The binder covers a patch of strands and adjoining loops on HpxZ, an oxalurate catabolism protein from Pseudomonadota. Leucine, methionine and proline side chains offer nonpolar surface there, interspersed with acidic groups and an arginine. All structures and changes in binding described here come from computer prediction rather than laboratory measurement.

The target sequence is: MQINDAEIVAEVRAAFDGYEIALCANDLAMLRELFWASPLTLRYGPRENLYGADAIHAFRAGRPAIQRPRDLLRVIISTFGRDAATANAEFMMPGDARLGRQSQTWIRTPNGWRIVAAHVSYEEP

The starting design, a nanobody of 115 residues, is: EVQLVESGGGLVQAGESLRLSCAASGSLSRFILMGWYRQPPGKQREGVAAIIRSGKTYYAESVKGRFAISKANAKNTVYLQMNSLRPEDTAVYYCKVYTDYGSYWGQGTQVTVSS

Modelled complex:
């Protein structure tokens, strides 16, 4: 199993960058596309657990339809073979002095790279 | 291996100002994020202000417009200017920095604001 093959790291980084653009713009259609369309997909947020791609979409659709820019301080991509990866980000949100952290598991599907699990938290002071 | 020394705390009256300093052992360019946290009496510690390497700043809503974080790279020091102080700002104030390899806390400095 090749770890961190430069070509595969670049592919996953491009997918992550697409996610970041969609997230900051609150592009619900693109966010839905980037998450694996399965009842097994999950997202743990700072205050909620979301089980299944439909629950994740419904949560985002129920929020105010506004842009939520953030600043990425560090992004670490690791790849395991050609079809599995993690993306880990540290970020700051406007109006919040706490460090934000996001972990994502990415899998290559026939239709491209998809997020199958995500976790977002803020460092407890 | 990062040492942080906070200073500038004390007793002040409501409406007055204080400036806190956090002197770091070594260059501030090592840090991706530098911040101030506070622990009010009997409460959990909370984030107050943060500054990243580029100089962009972030504030908790409770202090926005009253507090200002800054840094002086030549002095390896991070500052918190606290204006229009209120009794609810009474807390131990901690400096925290983040490197590529971990994070480090200072020992804290007491700020007490009397009514």
């Amino acid at each position: 199993m090749q770890i961190n093959d430069a070509e595969i790291v670049a592919e996953v980084r491009a997918a992550f960058d697409g996610y970041e653009i969609a997230l900051c713009a609150n592009d619900l259609a693109m966010l839905r596309e980037l998450f694996w369309a399965s009842p097994l997909t999950l997202r743990y947020g700072p205050r909620e657990n979301l089980y299944g791609a439909d629950a994740i979409h419904a949560f985002r659709a129920g929020r105010p339809a506004i842009q939520r820019p953030r600043d990425l301080l560090r992004v670490i991509i690791s790849t395991f073979g050609r079809d599995a990866a993690t993306a880990n980000a540290e970020f700051m949100m406007p109006g919040d002095a706490r460090l934000g952290r996001q972990s994502q598991t990415w899998i290559r599907t026939p239709n491209g790279w998809r997020i199958v699990a995500a976790h977002v938290s803020y460092e407890e002071p | 291996e990062v040492q942080l020394v906070e200073s500038g705390g004390g007793l002040v009256q409501a409406g007055e100002s204080l400036r806190l300093s956090c002197a770091a052992s070594g260059s501030l360019s090592r840090f991706i994020l530098m911040g101030w946290y506070r622990q009010p009496p009997g409460k959990q510690r909370e984030g107050v202000a943060a500054i990243i390497r580029s100089g962009k700043t972030y504030y908790a809503e409770s202090v926005k417009g009253r507090f200002a974080i800054s840094k002086a790279n030549a002095k390896n020091t991070v500052y918190l200017q606290m204006n229009s102080l209120r009794p609810e700002d009474t807390a131990v104030y901690y400096c925290k920095v983040y490197t590529d390899y971990g994070s480090y806390w200072g020992q804290g400095t007491q700020v007490t604001v009397s009514s």

Residues are numbered sequentially along each chain, not by an antibody scheme. At the outset, the binder's CDR1 places L33 against target L73, M92 and L99, while CDR2 reaches target D71 and CDR3 reaches target R74 and E123. Framework residues Y37 and R45 rest on target P125. Each round alters the incumbent, the best design so far, and is judged against it.

## Round 1: positions 50 and 98

A50K/Y98A makes the nanobody much less likely to bind, by the model. In the incumbent, A50 sits against target A97, while Y98 lies along target L99 and E123 and hydrogen bonds to the glutamate. The variant cannot be placed reliably, so its contacts are unknown. Lysine may crowd a site suited to a methyl group, and alanine lacks both the ring and the hydroxyl of tyrosine. Either could be responsible, and the starting design stays.

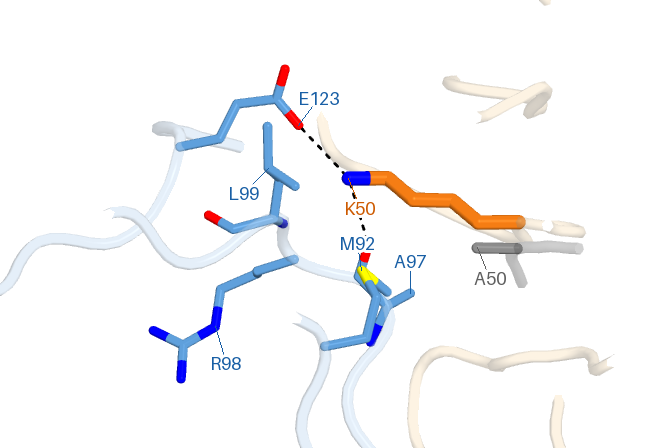
A50K is shown near target M92, A97, L99 and E123, with the old side chain gray, the new one orange and target residues blue. Dashes in these pictures mark polar contacts in a single prediction; the discussion ignores those that don't recur across predictions.

## Round 2: positions 32 and 96

With I32K/K96N, predicted binding again becomes far less likely. Binder I32 only grazes target R74 and E90, whereas binder K96 forms a salt bridge with target E123. No dependable structure emerges for the variant. Neutral asparagine cannot preserve the charge pair, and the new lysine might be repelled by R74, but the two effects cannot be separated.

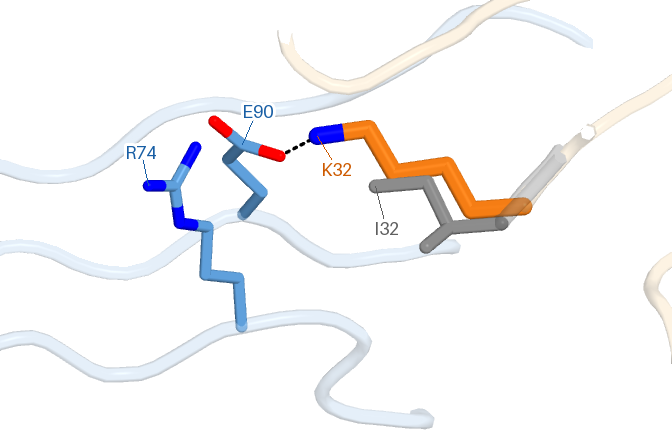
I32K is drawn with target R74 and E90.

## Round 3: positions 58 and 59

The model rates Y58F/Y59Q more likely to bind. Binder Y58 hydrogen bonds to target D71 and leans on M92. Phenylalanine gives up that bond but lies against D71, M92 and M93. At position 59, glutamine skims target G95, D96 and A97 just as tyrosine does. A better nonpolar fit beside the methionines is a plausible explanation, although neither substitution is tested alone. Both pass into the new incumbent.

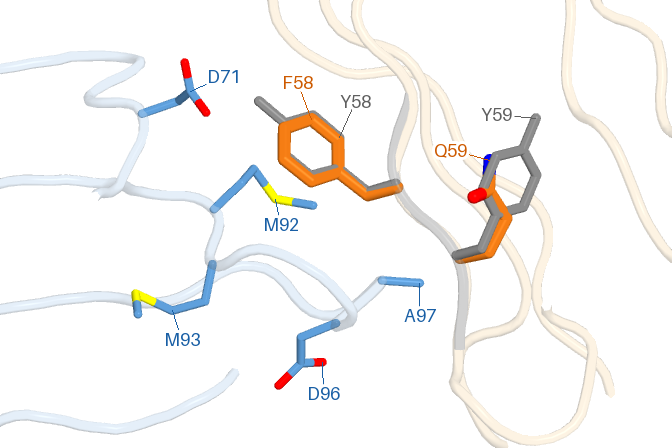
Y58F and Y59Q appear beside target D71, M92, M93, D96 and A97.

## Round 4: positions 33 and 100

L33G/D100Y sharply lowers the predicted likelihood of binding. The incumbent's L33 nestles among target L73, M92 and L99, and its D100 makes a backbone hydrogen bond with target R74. The model finds no convincing arrangement for the variant. Glycine would leave the hydrophobic cluster unfilled and loosen CDR1, though the bulky tyrosine in CDR3 may contribute too.

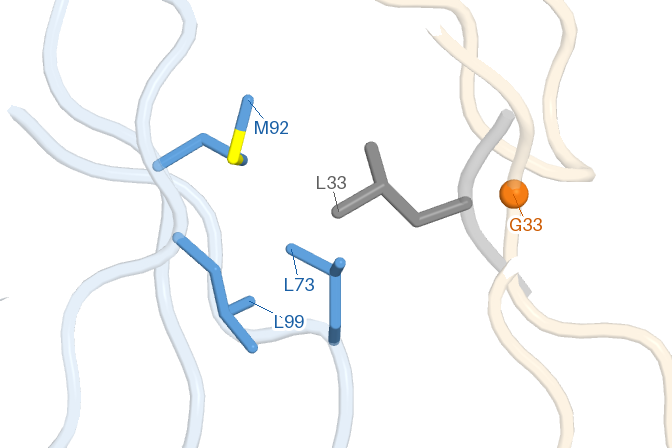
The L33G site is shown among target L73, M92 and L99.

## Round 5: positions 33 and 59

L33V/Q59S is about as likely to bind as the incumbent, by the model. The shorter valine keeps target M92 but loses L73 and L99, while serine remains at the fringe near target G95 and D96. Elsewhere, binder I32 settles against L73 and binder A50 against A97, and the D100 backbone bond to target R74 disappears. The new packing may offset the losses. With no gain, neither substitution is kept.

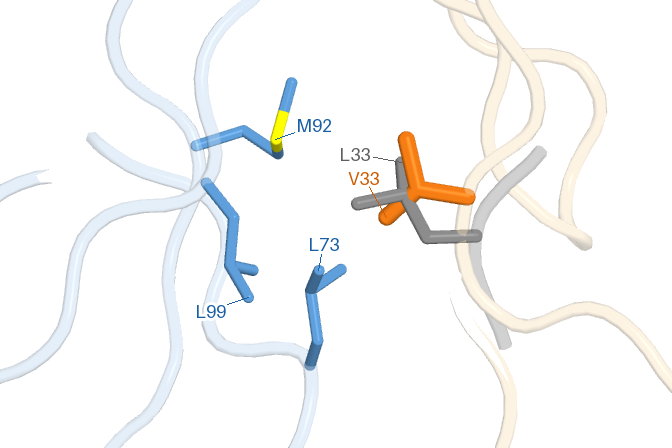
L33V is shown with target L73, M92 and L99.

## Round 6: positions 56 and 98

K56R/Y98F comes out much less likely to bind in the prediction. Arginine retains both the packing and the salt bridge that binder K56 has with target D71. At position 98, phenylalanine still meets target L99 but trades E123 for E90 and has no hydroxyl for a hydrogen bond. Binder I32 gains contact with target L73. The broken link to E123 is the most visible loss, but it need not account for the whole decline.

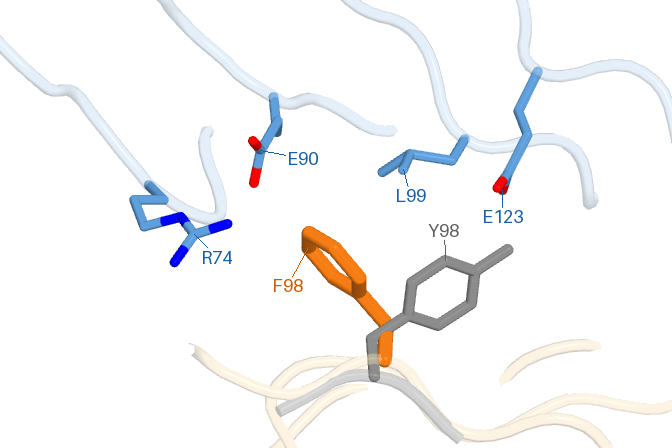
Y98F is drawn with target R74, E90, L99 and E123.

## Round 7: position 33

L33P alone leaves the design far less likely to bind, according to the model. Leucine's contacts with target L73, M92 and L99 have no counterpart to inspect, because the variant's placement is too uncertain. Proline is largely nonpolar, but its ring restricts the backbone and removes the amide hydrogen. Since valine is tolerated in round 5, this position probably needs a hydrophobic side chain that also preserves the local backbone shape.

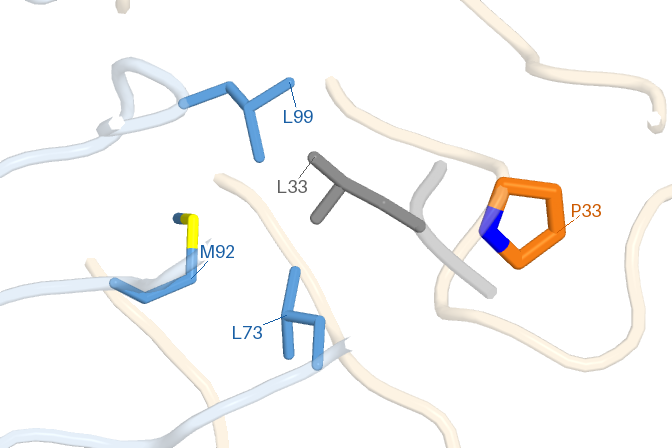
L33P is pictured beside target L73, M92 and L99.

## Round 8: position 58

F58I is predicted to be less likely to bind. Binder F58 spans target D71, M92 and M93. Isoleucine holds on to M92 but otherwise touches the loop residues G95 and D96, while binder I52 picks up contact with D71. Both side chains at position 58 are hydrophobic, so shape probably matters: a flat ring seems to cover this surface better than a shorter, branched chain. F58 stays.

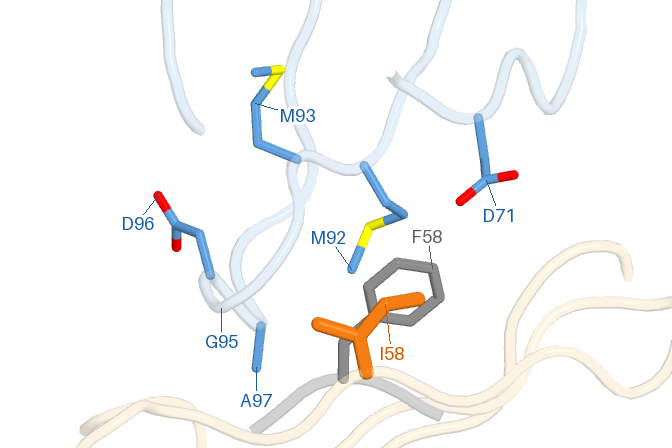
F58I appears with target D71, M92, M93, G95 and D96.

## Round 9: positions 58 and 96

For F58I/K96H, the modelled chance of binding falls steeply. The incumbent has its F58 ring against target D71, M92 and M93 and its K96 paired with target E123, but the variant yields no trustworthy complex. Because F58I alone costs less, K96H appears to add damage. Histidine is shorter than lysine and mostly uncharged at neutral pH. Like asparagine in round 2, it is probably a poor replacement in the salt bridge.

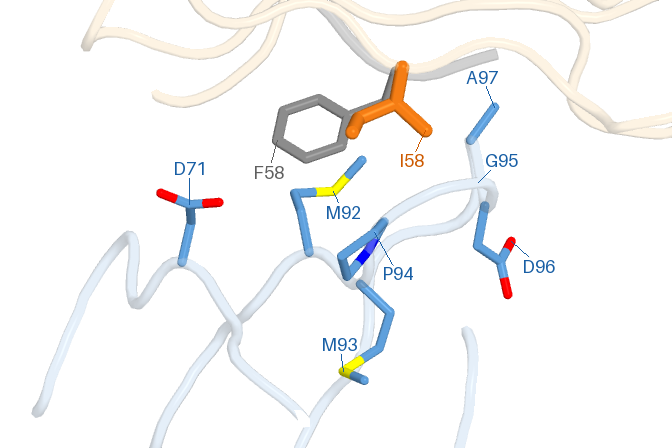
F58I is shown near target D71, M92, M93 and D96, with the variant laid onto the earlier design's pose.

## Round 10: position 100

D100N leaves the predicted likelihood of binding essentially unchanged. Asparagine makes the same backbone hydrogen bond with target R74 as aspartate. An acid beside an arginine might look essential, but a bond made through the main chain can survive removal of the side chain's charge, which would explain the tolerance. The incumbent keeps D100.

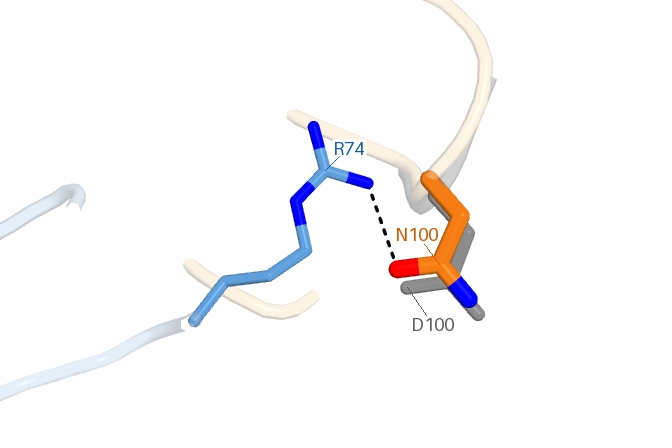
D100N is drawn next to target R74.

## Round 11: positions 52 and 100

By the model, I52S/D100N is much less likely to bind. Binder I52 rests against target L73, which serine scarcely reaches, and N100 now only brushes target R74. Binder L33 also loses target L99, and binder F58 loses M93. As D100N is harmless alone, I52S is the likely cause. Isoleucine's nonpolar bulk seems to help seat the neighboring parts of the interface as well as cover L73.

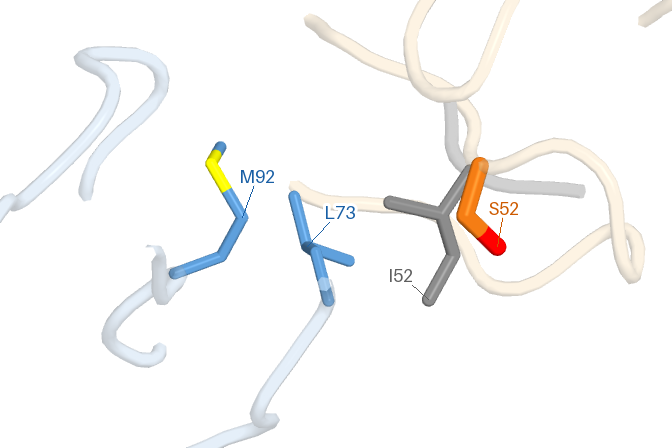
I52S is shown beside target L73 and M92.

## Round 12: position 58

F58W brings a large drop in the computed likelihood of binding. Tryptophan keeps phenylalanine's contacts with target D71 and M92 but loses M93. That modest change does not by itself explain so large a decline, although the bigger ring may fit awkwardly. With isoleucine also faring worse, the position appears to favor a ring of about phenylalanine's size.

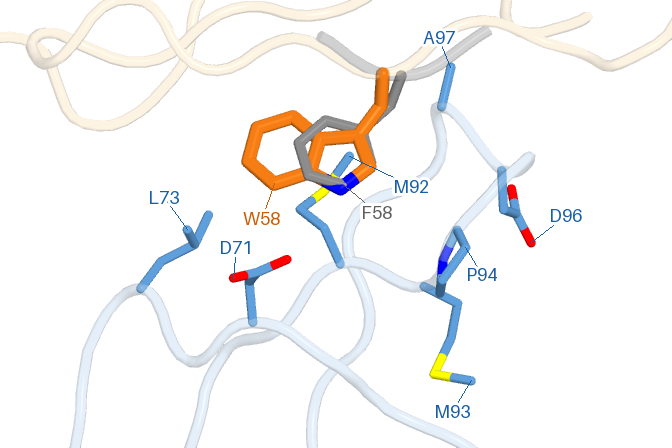
F58W appears among target D71, L73, M92, M93 and D96.

## Round 13: position 98

Y98F on its own makes the nanobody less likely to bind in the model. As in round 6, the ring stays on target L99 and meets E90, but its contact and hydrogen bond with E123 are gone. Binder I32 replaces L33 against target L73, and the D100 backbone bond to target R74 is lost. The hydroxyl thus seems to help position CDR3. The decline is smaller than in round 6, suggesting that K56R adds a cost there despite keeping its salt bridge.

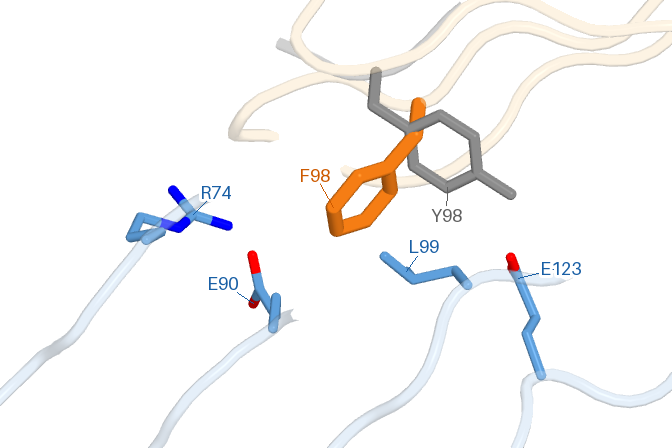
Y98F is pictured with target R74, E90, L99 and E123.

## Round 14: positions 99 and 100

T99E/D100E yields a design that the model finds more likely to bind. In the incumbent, binder T99 and D100 both form backbone hydrogen bonds with target R74. E100 keeps its bond, while E99 makes only glancing contact. Extra negative charge near the arginine may help, but no new salt bridge appears, and the contacts do not explain the gain. The pair is carried forward together.

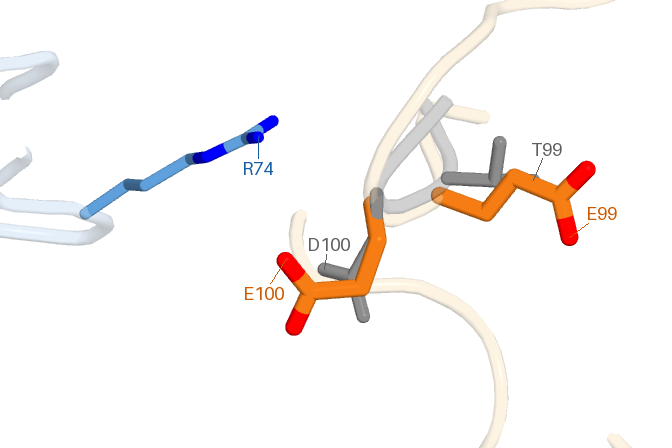
T99E and D100E are shown with target R74.

## Round 15: position 32

With I32Y, the nanobody is more likely to bind, by the model. Binder I32 lies just within reach of target L73 and E90. Tyrosine lies against L73 and R74 and hydrogen bonds to E90. It appears well suited to this mixed surface, since its ring can cover leucine and the long arginine side chain while its hydroxyl meets a carboxylate. Y32 joins the incumbent.

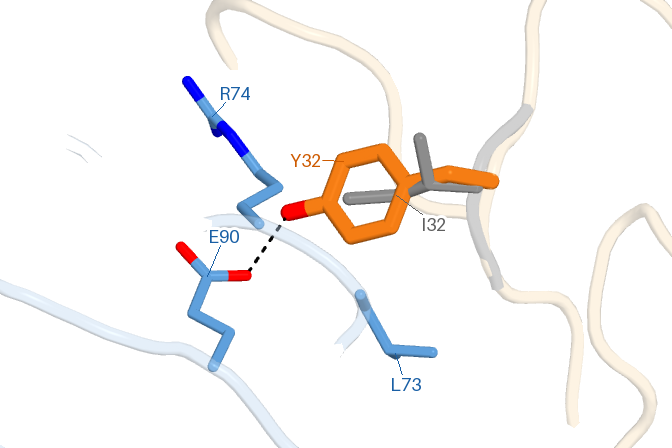
I32Y is drawn among target L73, R74 and E90.

## Round 16: positions 56 and 100

K56D/E100L lowers the predicted likelihood of binding. The salt bridge between binder K56 and target D71 gives way to two acidic groups close together, whereas L100 preserves the backbone hydrogen bond with target R74. Charge repulsion is the more evident explanation, though the loss of glutamate at position 100 may also count. The incumbent stands.

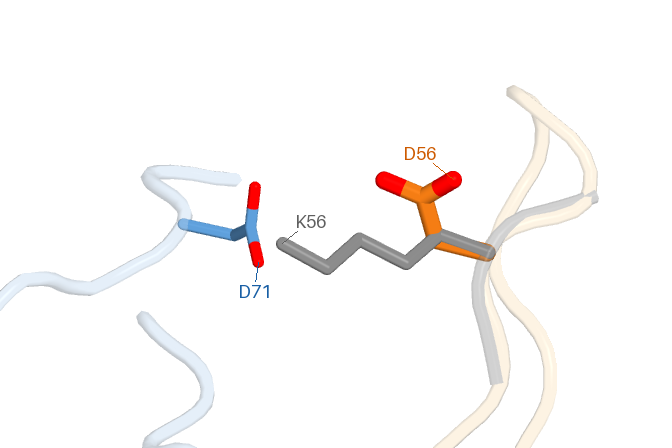
K56D is shown facing target D71.

The best design overall is that of round 15, which carries I32Y/Y58F/Y59Q/T99E/D100E. The model rates it far more likely to bind than the starting design and is confident of its interface.

Its sequence is: EVQLVESGGGLVQAGESLRLSCAASGSLSRFYLMGWYRQPPGKQREGVAAIIRSGKTFQAESVKGRFAISKANAKNTVYLQMNSLRPEDTAVYYCKVYEEYGSYWGQGTQVTVSS

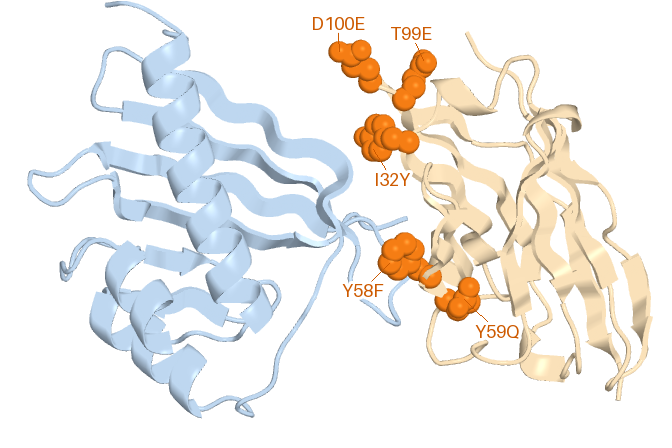
The final complex is shown with the target pale blue, the binder pale orange and side chains that differ from the start as orange spheres.

The predictions favor a binder that covers the hydrophobic patch of target L73, M92 and L99 with well-fitted side chains: leucine or perhaps valine at position 33, isoleucine at 52 and phenylalanine at 58, which extends to target M93. Around this core, they favor lysines at binder positions 56 and 96 opposite target D71 and E123, and tyrosines at 32 and 98 that combine packing with hydrogen bonds to target E90 and E123. Target R74 is held through the backbone at position 100, where the side chain is less constrained, and glutamates at 99 and 100 are favored as a pair. Framework residues Y37, R45 and W105 cover target P125, though none is varied here.

The same predictions argue against proline or glycine at binder position 33, a small polar residue at 52, isoleucine or tryptophan at 58, and removal of the hydroxyl at 98. They also discourage an acid at 56 or loss of the positive charge at 96, although the evidence for those, as for glycine, comes from paired substitutions.